# Substitutions in a minibinder against a PPPDE domain-containing protein

The target was a PPPDE domain-containing protein from Polyporales.

Target sequence: MSTATPMPEQGRAGLSLPSPINMDWTFPDRDVPLPVYLLVQAPSSPTSSSLAGVGPAQTWRDLHWSLSWQPAEGAWRHVQVDMYDVKTDPAPQPRYVFWGARTTTADAAAEGSAARLELGTLARDERRRVEQMAWEVPVMYPNGEWNCQNWVRGLFERMVEAGLVKQERVDEVVKVAETVHGDLPVP

Starting binder sequence: QNSYSSERLLRNHIKMLEKVIPKLERRLAKLPAGSEEAKEVEEKLEEYRTYKRALEEYLEEEANR

Predicted structure:
Amino acid sequence: MSTATPMPEQGRAGLSLPSPINMDWTFPDRDVPLPVYLLVQAPSSPTSSSLAGVGPAQTWRDLHWSLSWQPAEGAWRHVQVDMYDVKTDPAPQPRYVFWGARTTTADAAAEGSAARLELGTLARDERRRVEQMAWEVPVMYPNGEWNCQNWVRGLFERMVEAGLVKQERVDEVVKVAETVHGDLPVP
Amino acid sequence: QNSYSSERLLRNHIKMLEKVIPKLERRLAKLPAGSEEAKEVEEKLEEYRTYKRALEEYLEEEANR
Repeated sequence: MSTATPMPEQGRAGLSLPSPINMDWTFPDRDVPLPVYLLVQAPSSPTSSSLAGVGPAQTWRDLHWSLSWQPAEGAWRHVQVDMYDVKTDPAPQPRYVFWGARTTTADAAAEGSAARLELGTLARDERRRVEQMAWEVPVMYPNGEWNCQNWVRGLFERMVEAGLVKQERVDEVVKVAETVHGDLPVP
Repeated sequence: QNSYSSERLLRNHIKMLEKVIPKLERRLAKLPAGSEEAKEVEEKLEEYRTYKRALEEYLEEEANR
């Protein structure tokens, strides 16, 4: 498929699932400048590529990306899409959903983090602008190519256009993220 | 209706709640009874407990389909 198609309501339309937890009251985002990261994490759900070979390295395309910062010790605030496996024939397909920025405990991603790549330091108002921009980044129907990383790249484009981060820094961080899996031991 | 496999995601949310609820319970135990802060913590605890129950019920219903 040469062109991705946007999903209504960034993937939320027609879902019967409860919305995910947001612990922003318990761990409020503090009004101080904070470092903001690209987090590169192992996928939280099985994929064909992660199950395809007993002991092979995952490709960097299989890793989960989020834009994240720590409002408090032991907590993370994430700007990301969540992935659900939809049971379809002949095989399950991913579905991506944006629920807004959400705060969770660090243990949610604890053992699975592969890299934490700093983009810069943003004031709280600037982080709020990023959260607002995220509502404008389309979430696509699955097509075998588009995934959460493409969504995060779309958010980075808006951040650069808004002057919140420089293109050069985004390019540096993305280049490192694309090598994270390639540097892992291959069994 | 489409069937969604969300079990791992929702179980992770339940684990997050299992960690944060005791922290709030301990915070509440240190507060003067009836204080405004105690009331806010009590309200959040009820919200988190209710949400956890809703996730557990959803997972139970999916298991029985």

All structures and binding outcomes here were computed, and none was measured in an experiment.

## Lysine for Leu10, alanine for Val20, tryptophan for Tyr58

The first mutant had lysine in place of Leu10, alanine in place of Val20 and tryptophan in place of Tyr58. Modeling suggested far looser binding than for the reference (the best design so far, initially the starting binder), and the substitutions were dropped.

In the binder's first helix, Leu10 had grazed target Leu17 and Val20 had rested against target Met23 and Phe27. Tyr58, in the second helix, had covered target Leu17 and Pro18. The mutant could not be placed reliably. Shortening Val20 may have cost hydrophobic contact, but its effect was not isolated.

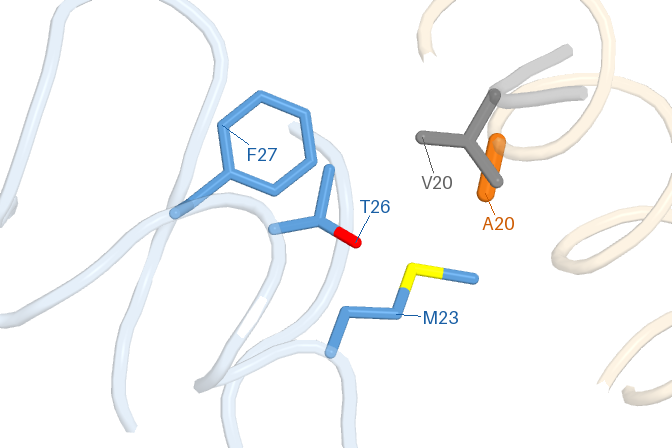
Alanine (orange) in place of binder Val20 (gray), with target Met23, Thr26 and Phe27 (blue). Here and below, any dashes link polar atoms that lie close in one sampled model; the description keeps to bonds found in a majority of the models.

## Asparagine for Ser5, leucine for His13

Within the binder's first helix, asparagine in place of Ser5 and leucine in place of His13 greatly decreased predicted affinity. Neither was kept.

Ser5 had hydrogen-bonded to target Asp85, backbone to backbone, while His13 had lain against target Pro20 and Ile21. No dependable complex emerged for the mutant. Leucine may have lacked a useful polar group, although asparagine could also have been responsible.

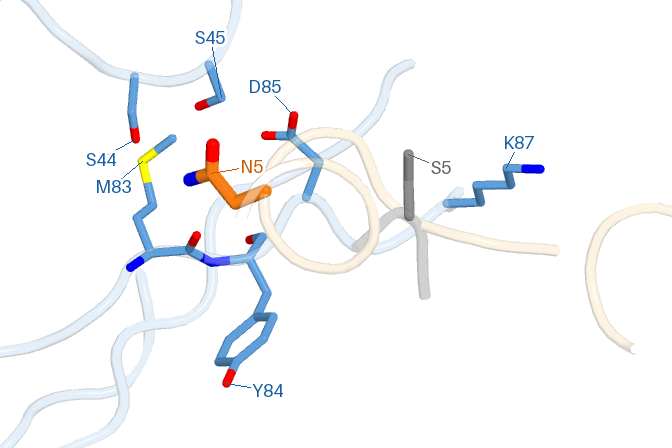
Asparagine in place of binder Ser5, overlaid on the reference pose, with target Ser44, Met83 and Asp85.

## Leucine for Tyr48, alanine for Tyr51

The mutant with leucine in place of Tyr48 and alanine in place of Tyr51 fell far below the reference in predicted binding and was discarded.

Both tyrosines had reached from the second helix to a target loop. Tyr48 had contacted target Ile21 and hydrogen-bonded to Thr26. Tyr51 had covered target Ser19 through Ile21, bonding to the backbone of Ser19 and Ile21. The mutant's position was uncertain, plausibly because it lacked both the broad rings and their hydroxyl groups.

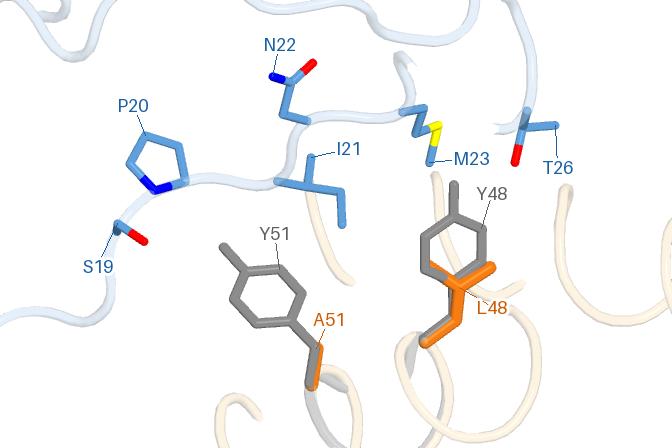
Leucine and alanine in place of binder Tyr48 and Tyr51, overlaid on the reference pose, with target Ser19, Pro20, Ile21 and Thr26.

## Phenylalanine for Tyr4 and Leu10, lysine for Tyr48

With phenylalanine in place of both Tyr4 and Leu10, and lysine in place of Tyr48, modeling suggested much looser binding. The reference stood.

Tyr4, in the binder's opening loop, had contacted target Leu15 and Val86 and hydrogen-bonded to Arg95. Phenylalanine had no hydroxyl for such a bond, and lysine removed the ring at position 48. Without a trustworthy complex, these possible causes could not be separated.

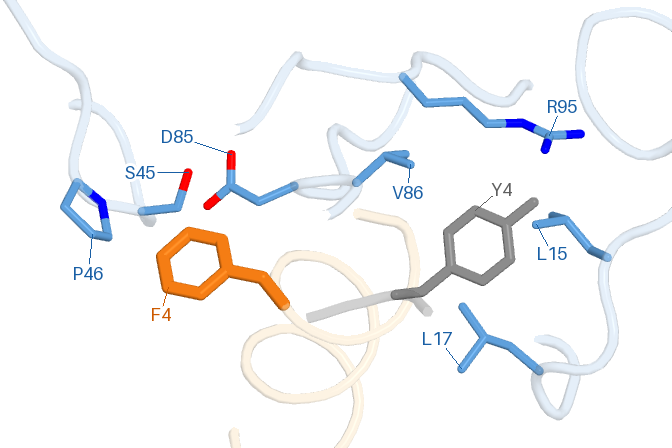
Phenylalanine in place of binder Tyr4, overlaid on the reference pose, with target Leu15, Val86 and Arg95.

## Valine for Leu9, asparagine for Arg27, phenylalanine for Tyr48

Valine in place of Leu9, asparagine in place of Arg27 and phenylalanine in place of Tyr48 sharply decreased the binder's predicted affinity and were rejected.

In the first helix, Leu9 had leaned on target Tyr84, whereas Arg27 had only brushed target Trp25. Again no reliable arrangement was found. Phenylalanine preserved the ring at position 48 but could not hydrogen-bond to target Thr26, so the hydroxyl may have mattered, as may the shorter reach of valine.

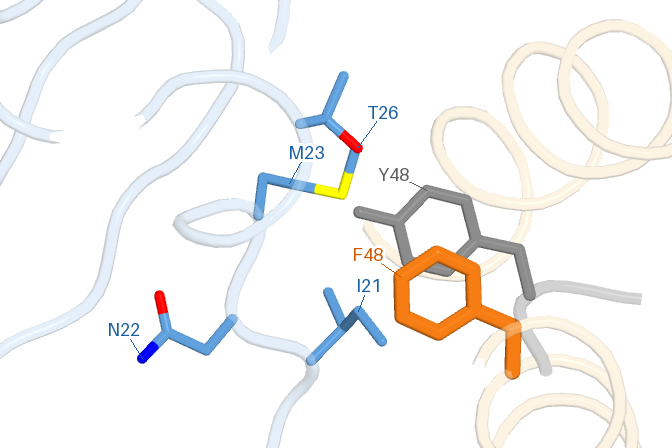
Phenylalanine in place of binder Tyr48, with target Ile21, Asn22, Met23 and Thr26.

## Threonine for Ser6

The modeled complex suggested that threonine in place of Ser6 tightened binding. This mutant became the reference.

Near the start of the first helix, threonine preserved serine's contacts with target Leu17 and Tyr84 and added a hydrogen bond to the backbone of target Asp85. Its extra methyl group may have steadied the hydroxyl in a bonding orientation. The gain came even though binder Val20 lost contact with target Phe27.

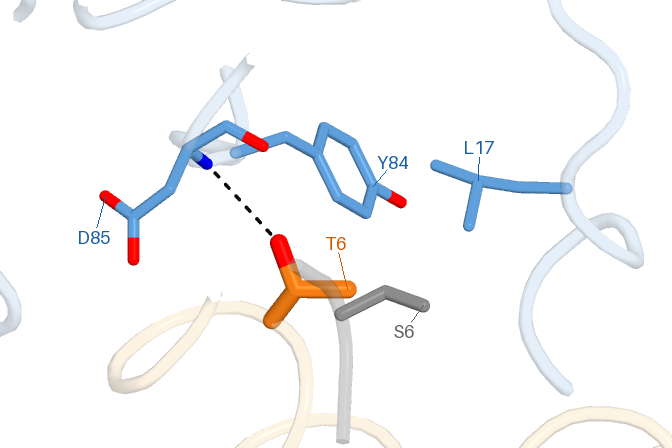
Threonine in place of binder Ser6, with target Leu17, Tyr84 and Asp85.

## Phenylalanine for Leu24

The mutant with phenylalanine in place of Leu24 was predicted to bind far more weakly than the reference and was set aside.

Leu24, late in the first helix, had scarcely reached target Trp25 and Thr26. Phenylalanine pressed against both, and the binder shifted. Its Glu40 gained a hydrogen bond to target Trp25, but its Leu17 left target Met23. The larger ring probably gained local contact at the expense of the overall fit.

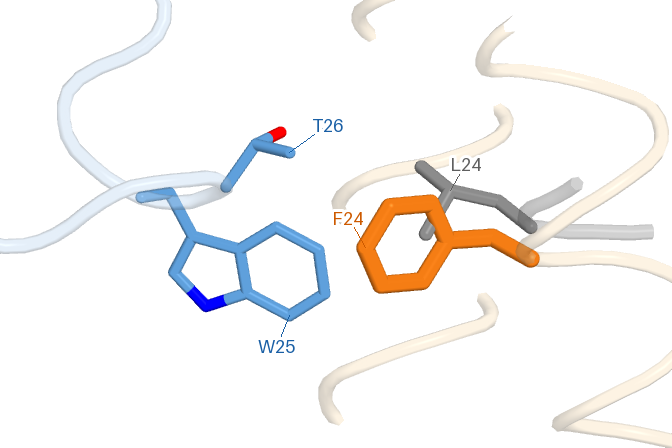
Phenylalanine in place of binder Leu24, with target Trp25 and Thr26.

## Isoleucine for Asn2, tyrosine for Arg8, glutamate for Lys19

Isoleucine in place of Asn2, tyrosine in place of Arg8 and glutamate in place of Lys19 left predicted affinity about the same and were not retained.

In the opening loop, isoleucine gave up asparagine's contacts with target Lys87 and Pro92. In the first helix, glutamate lost lysine's salt bridge to target Asp107 and merely brushed Thr105. Tyrosine settled against target Ser44 and Pro46, whereas arginine had only grazed Pro43 and Ser44. Gains and losses may have canceled.

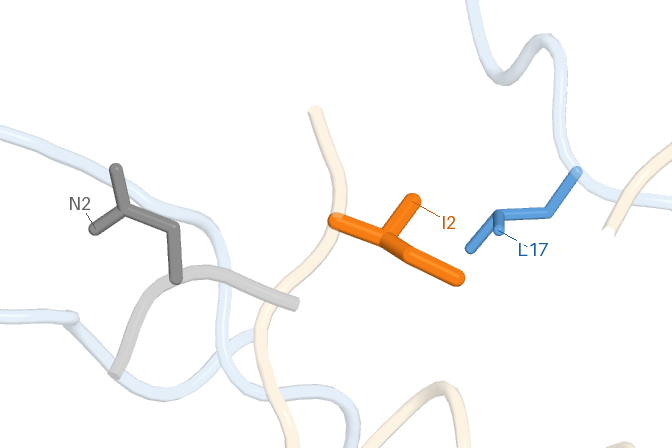
Isoleucine in place of binder Asn2, with the earlier binder overlaid on the new pose and target Leu17 shown.

## Histidine for Ser5, glutamine for His13

The mutant with histidine in place of Ser5 and glutamine in place of His13 outperformed the reference in predicted binding. Both substitutions joined Thr6 in the new reference.

His5 kept the main-chain hydrogen bond to target Asp85 and, though it lost serine's side-chain bond there, lay against target Met83 and Asp85 and bonded to Ser44. Gln13 kept contact with target Pro20, reached Ile21 and hydrogen-bonded to its backbone. Binder Tyr51 lost contact with target Ser19. Glutamine's amide probably suited the exposed loop backbone as leucine could not, but neither substitution was tested alone.

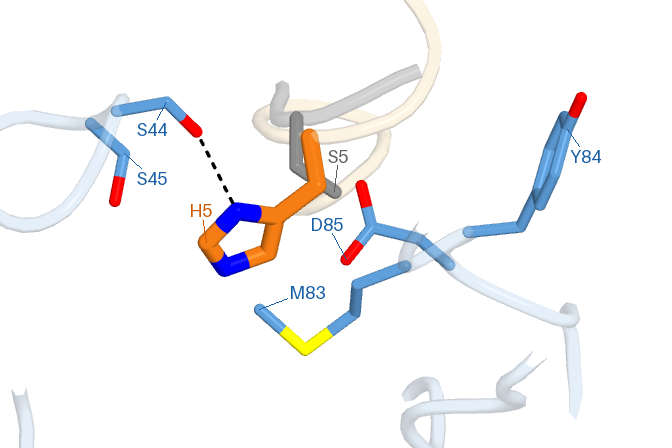
Histidine in place of binder Ser5, with target Ser44, Met83 and Asp85.

## Glutamate for Tyr48

The modeled complex suggested that glutamate in place of Tyr48 loosened binding greatly, so tyrosine stayed.

Glutamate hardly reached target Ile21 and did not reproduce the hydrogen bond to Thr26. Binder Leu17 also lost target Met23, and new contacts from binder Met16 and Tyr51 to the same loop did not compensate. This single substitution, consistent with the earlier combinations, suggested that the site favored a ring and hydroxyl together.

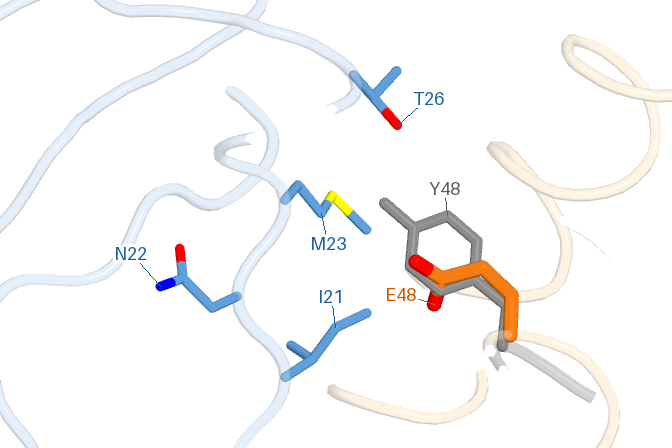
Glutamate in place of binder Tyr48, with target Ile21, Asn22, Met23 and Thr26.

## Leucine for Ala54

Within the binder, leucine in place of Ala54 did not appreciably alter predicted affinity and was not adopted.

Neither side chain made a persistent target contact from this second-helix position, so the added hydrophobic surface apparently had no partner.

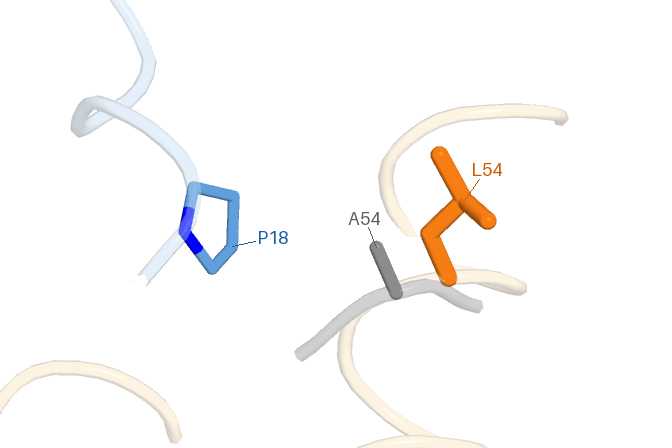
Leucine in place of binder Ala54, with target Pro18.

## Asparagine for Ser3, tyrosine for His5

The mutant with asparagine in place of Ser3 and tyrosine in place of His5 roughly paralleled the reference in predicted binding and did not replace it.

Loop position 3 remained at the fringe of target Asp85 and Lys87. Tyr5 kept histidine's contacts with target Met83 and Asp85 and spread over Ser44, Pro46 and Leu51, but lost the hydrogen bond to Ser44. Binder Thr6 gained a bond to target Asp85. The broader contacts did not explain the unchanged outcome.

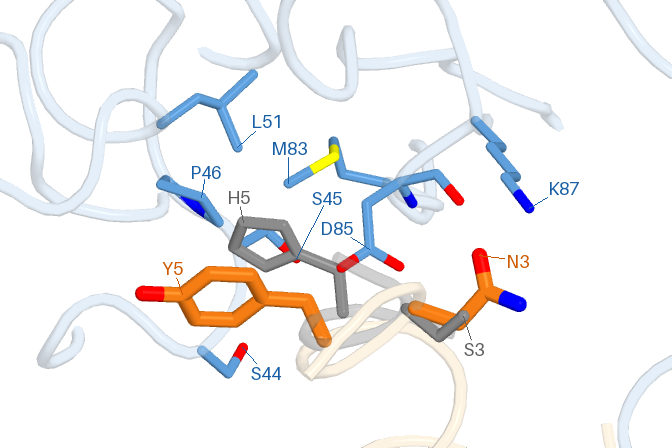
Asparagine and tyrosine in place of binder Ser3 and His5, with target Ser44, Pro46, Leu51, Met83, Asp85 and Lys87.

## Methionine for Thr6, glutamate for Leu17, tryptophan for Tyr58

With methionine in place of Thr6, glutamate in place of Leu17 and tryptophan in place of Tyr58, the binder was modeled to bind more loosely. The reference was unchanged.

Met6 reached target Leu17, Asp82, Tyr84 and Val97, exchanging threonine's bonds to Asp85 for a backbone bond to Met83. Trp58 kept target Leu17 and added Tyr84. The binder shifted, separating His5 from target Asp85 and Leu9 from target Tyr84. Midway along the first helix, Glu17 only skimmed target Ile21 and Met23, where leucine had nestled. Both the lost bonds and a charge beside hydrophobic residues may have contributed.

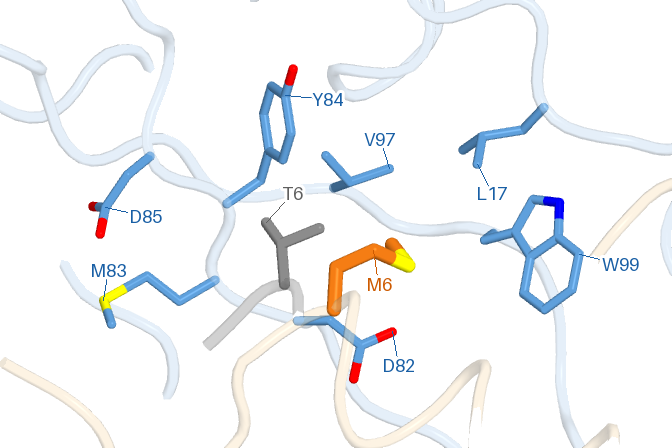
Methionine in place of binder Thr6, with target Leu17, Asp82, Met83, Tyr84, Asp85 and Val97.

## Proline for Glu40, phenylalanine for Leu55

In the binder's second helix, proline in place of Glu40 and phenylalanine in place of Leu55 left predicted affinity essentially unaltered. Neither was carried forward.

Proline, like glutamate, only grazed target Trp25. Phenylalanine made fuller contact with target Pro18 than leucine had. That contact was perhaps worth little, or was offset by proline's tendency to disturb helices.

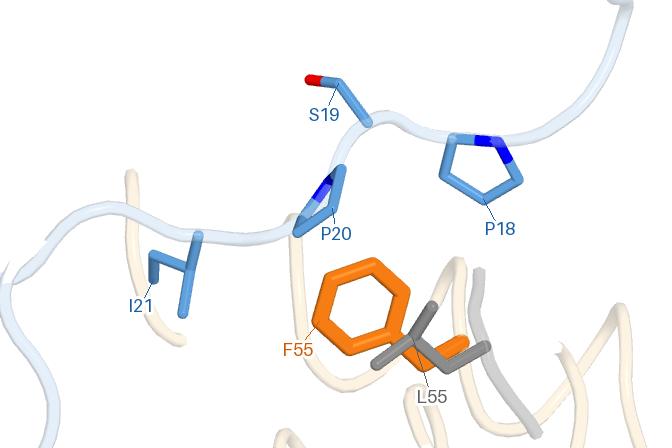
Phenylalanine in place of binder Leu55, with target Pro18, Ser19, Pro20 and Ile21.

## Arginine for Tyr4, valine for Leu55

The mutant with arginine in place of Tyr4 and valine in place of Leu55 approximately matched the reference in predicted binding and was not kept.

Arg4 lost tyrosine's contact with target Ser45 but retained its main-chain bond to Asp85, while Val55 settled against target Pro18. Elsewhere, small gains accompanied the loss of binder Gln13's packing against target Ile21. A ring at position 4 appeared dispensable in this setting.

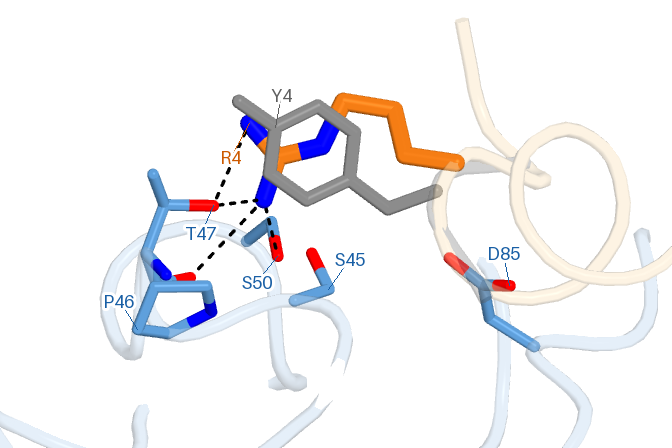
Arginine in place of binder Tyr4, with target Ser45, Pro46 and Asp85.

## Threonine for Tyr4, tyrosine for Leu10 and Leu55

With threonine in place of Tyr4 and tyrosine in place of both Leu10 and Leu55, the modeled complex suggested tighter binding. This mutant became the reference.

Thr4 gave up target Ser45 but lay against Asp85 and bonded to it through its side chain. Both leucines had made only glancing contact. Tyr10 now met target Pro18 and Tyr84 and hydrogen-bonded to the Pro18 backbone, while Tyr55 covered target Pro18 and Pro20 and bonded to the backbone of Ser19 and Ile21. Since mutants with phenylalanine or valine at position 55 had shown no gain, the hydroxyl plausibly helped, although no substitution could be credited individually.

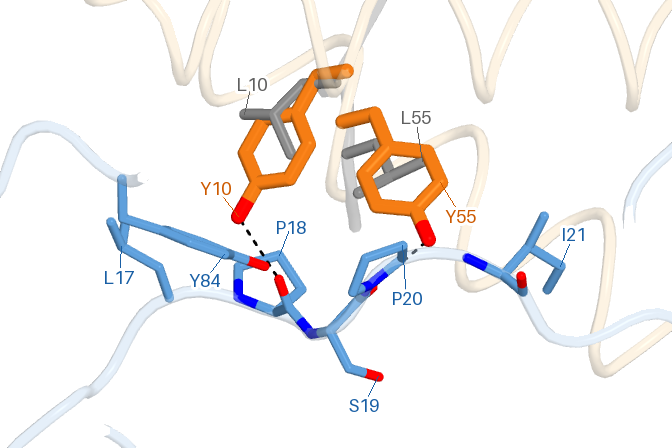
Tyrosine in place of binder Leu10 and Leu55, with target Pro18, Ser19, Pro20, Ile21 and Tyr84.

## The final design

The best design overall carried Thr4, His5, Thr6, Tyr10, Gln13 and Tyr55. It was predicted to bind far better than the starting binder, and its interface was modeled with confidence.

Final binder sequence: QNSTHTERLYRNQIKMLEKVIPKLERRLAKLPAGSEEAKEVEEKLEEYRTYKRAYEEYLEEEANR

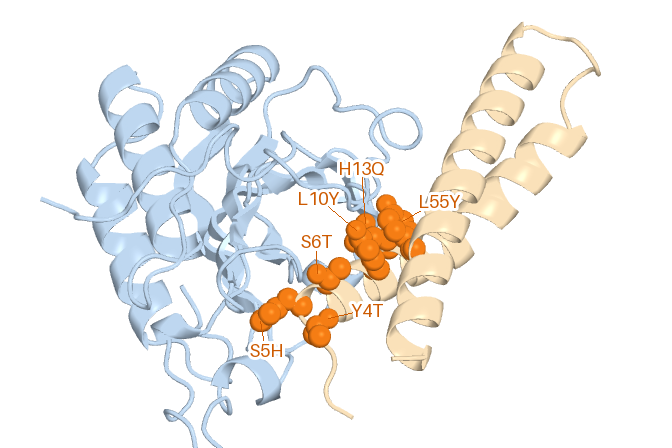
The final complex, with the target pale blue, the binder pale orange and side chains differing from the start as orange spheres.

## What the predictions favored

Along the target loop from Pro18 to Thr26, the predictions favored side chains that combined packing with hydrogen bonding: tyrosine at binder positions 10, 48 and 55, and glutamine at 13. Around target Asp85, they favored small hydroxyl-bearing threonines at binder positions 4 and 6, with histidine or tyrosine between them. Of these choices, only Thr6 and Tyr48 were supported by single substitutions.

Nonpolar contact came from binder Leu9 against target Tyr84, and from binder Leu17, Val20 and Tyr51 across target Ile21, Met23 and Phe27. Binder Lys19 and Glu62 formed salt bridges with target Asp107 and Lys87, although neither was shown to be essential.

The predictions disfavored replacing Tyr48 or putting a bulky ring at position 24. Less certainly, they disfavored a charge at 17, a long side chain at 6, and smaller ones at 9, 20 or 51. Extra bulk alone brought no predicted benefit, whereas every improved mutant added hydrogen bonding to the target's backbone.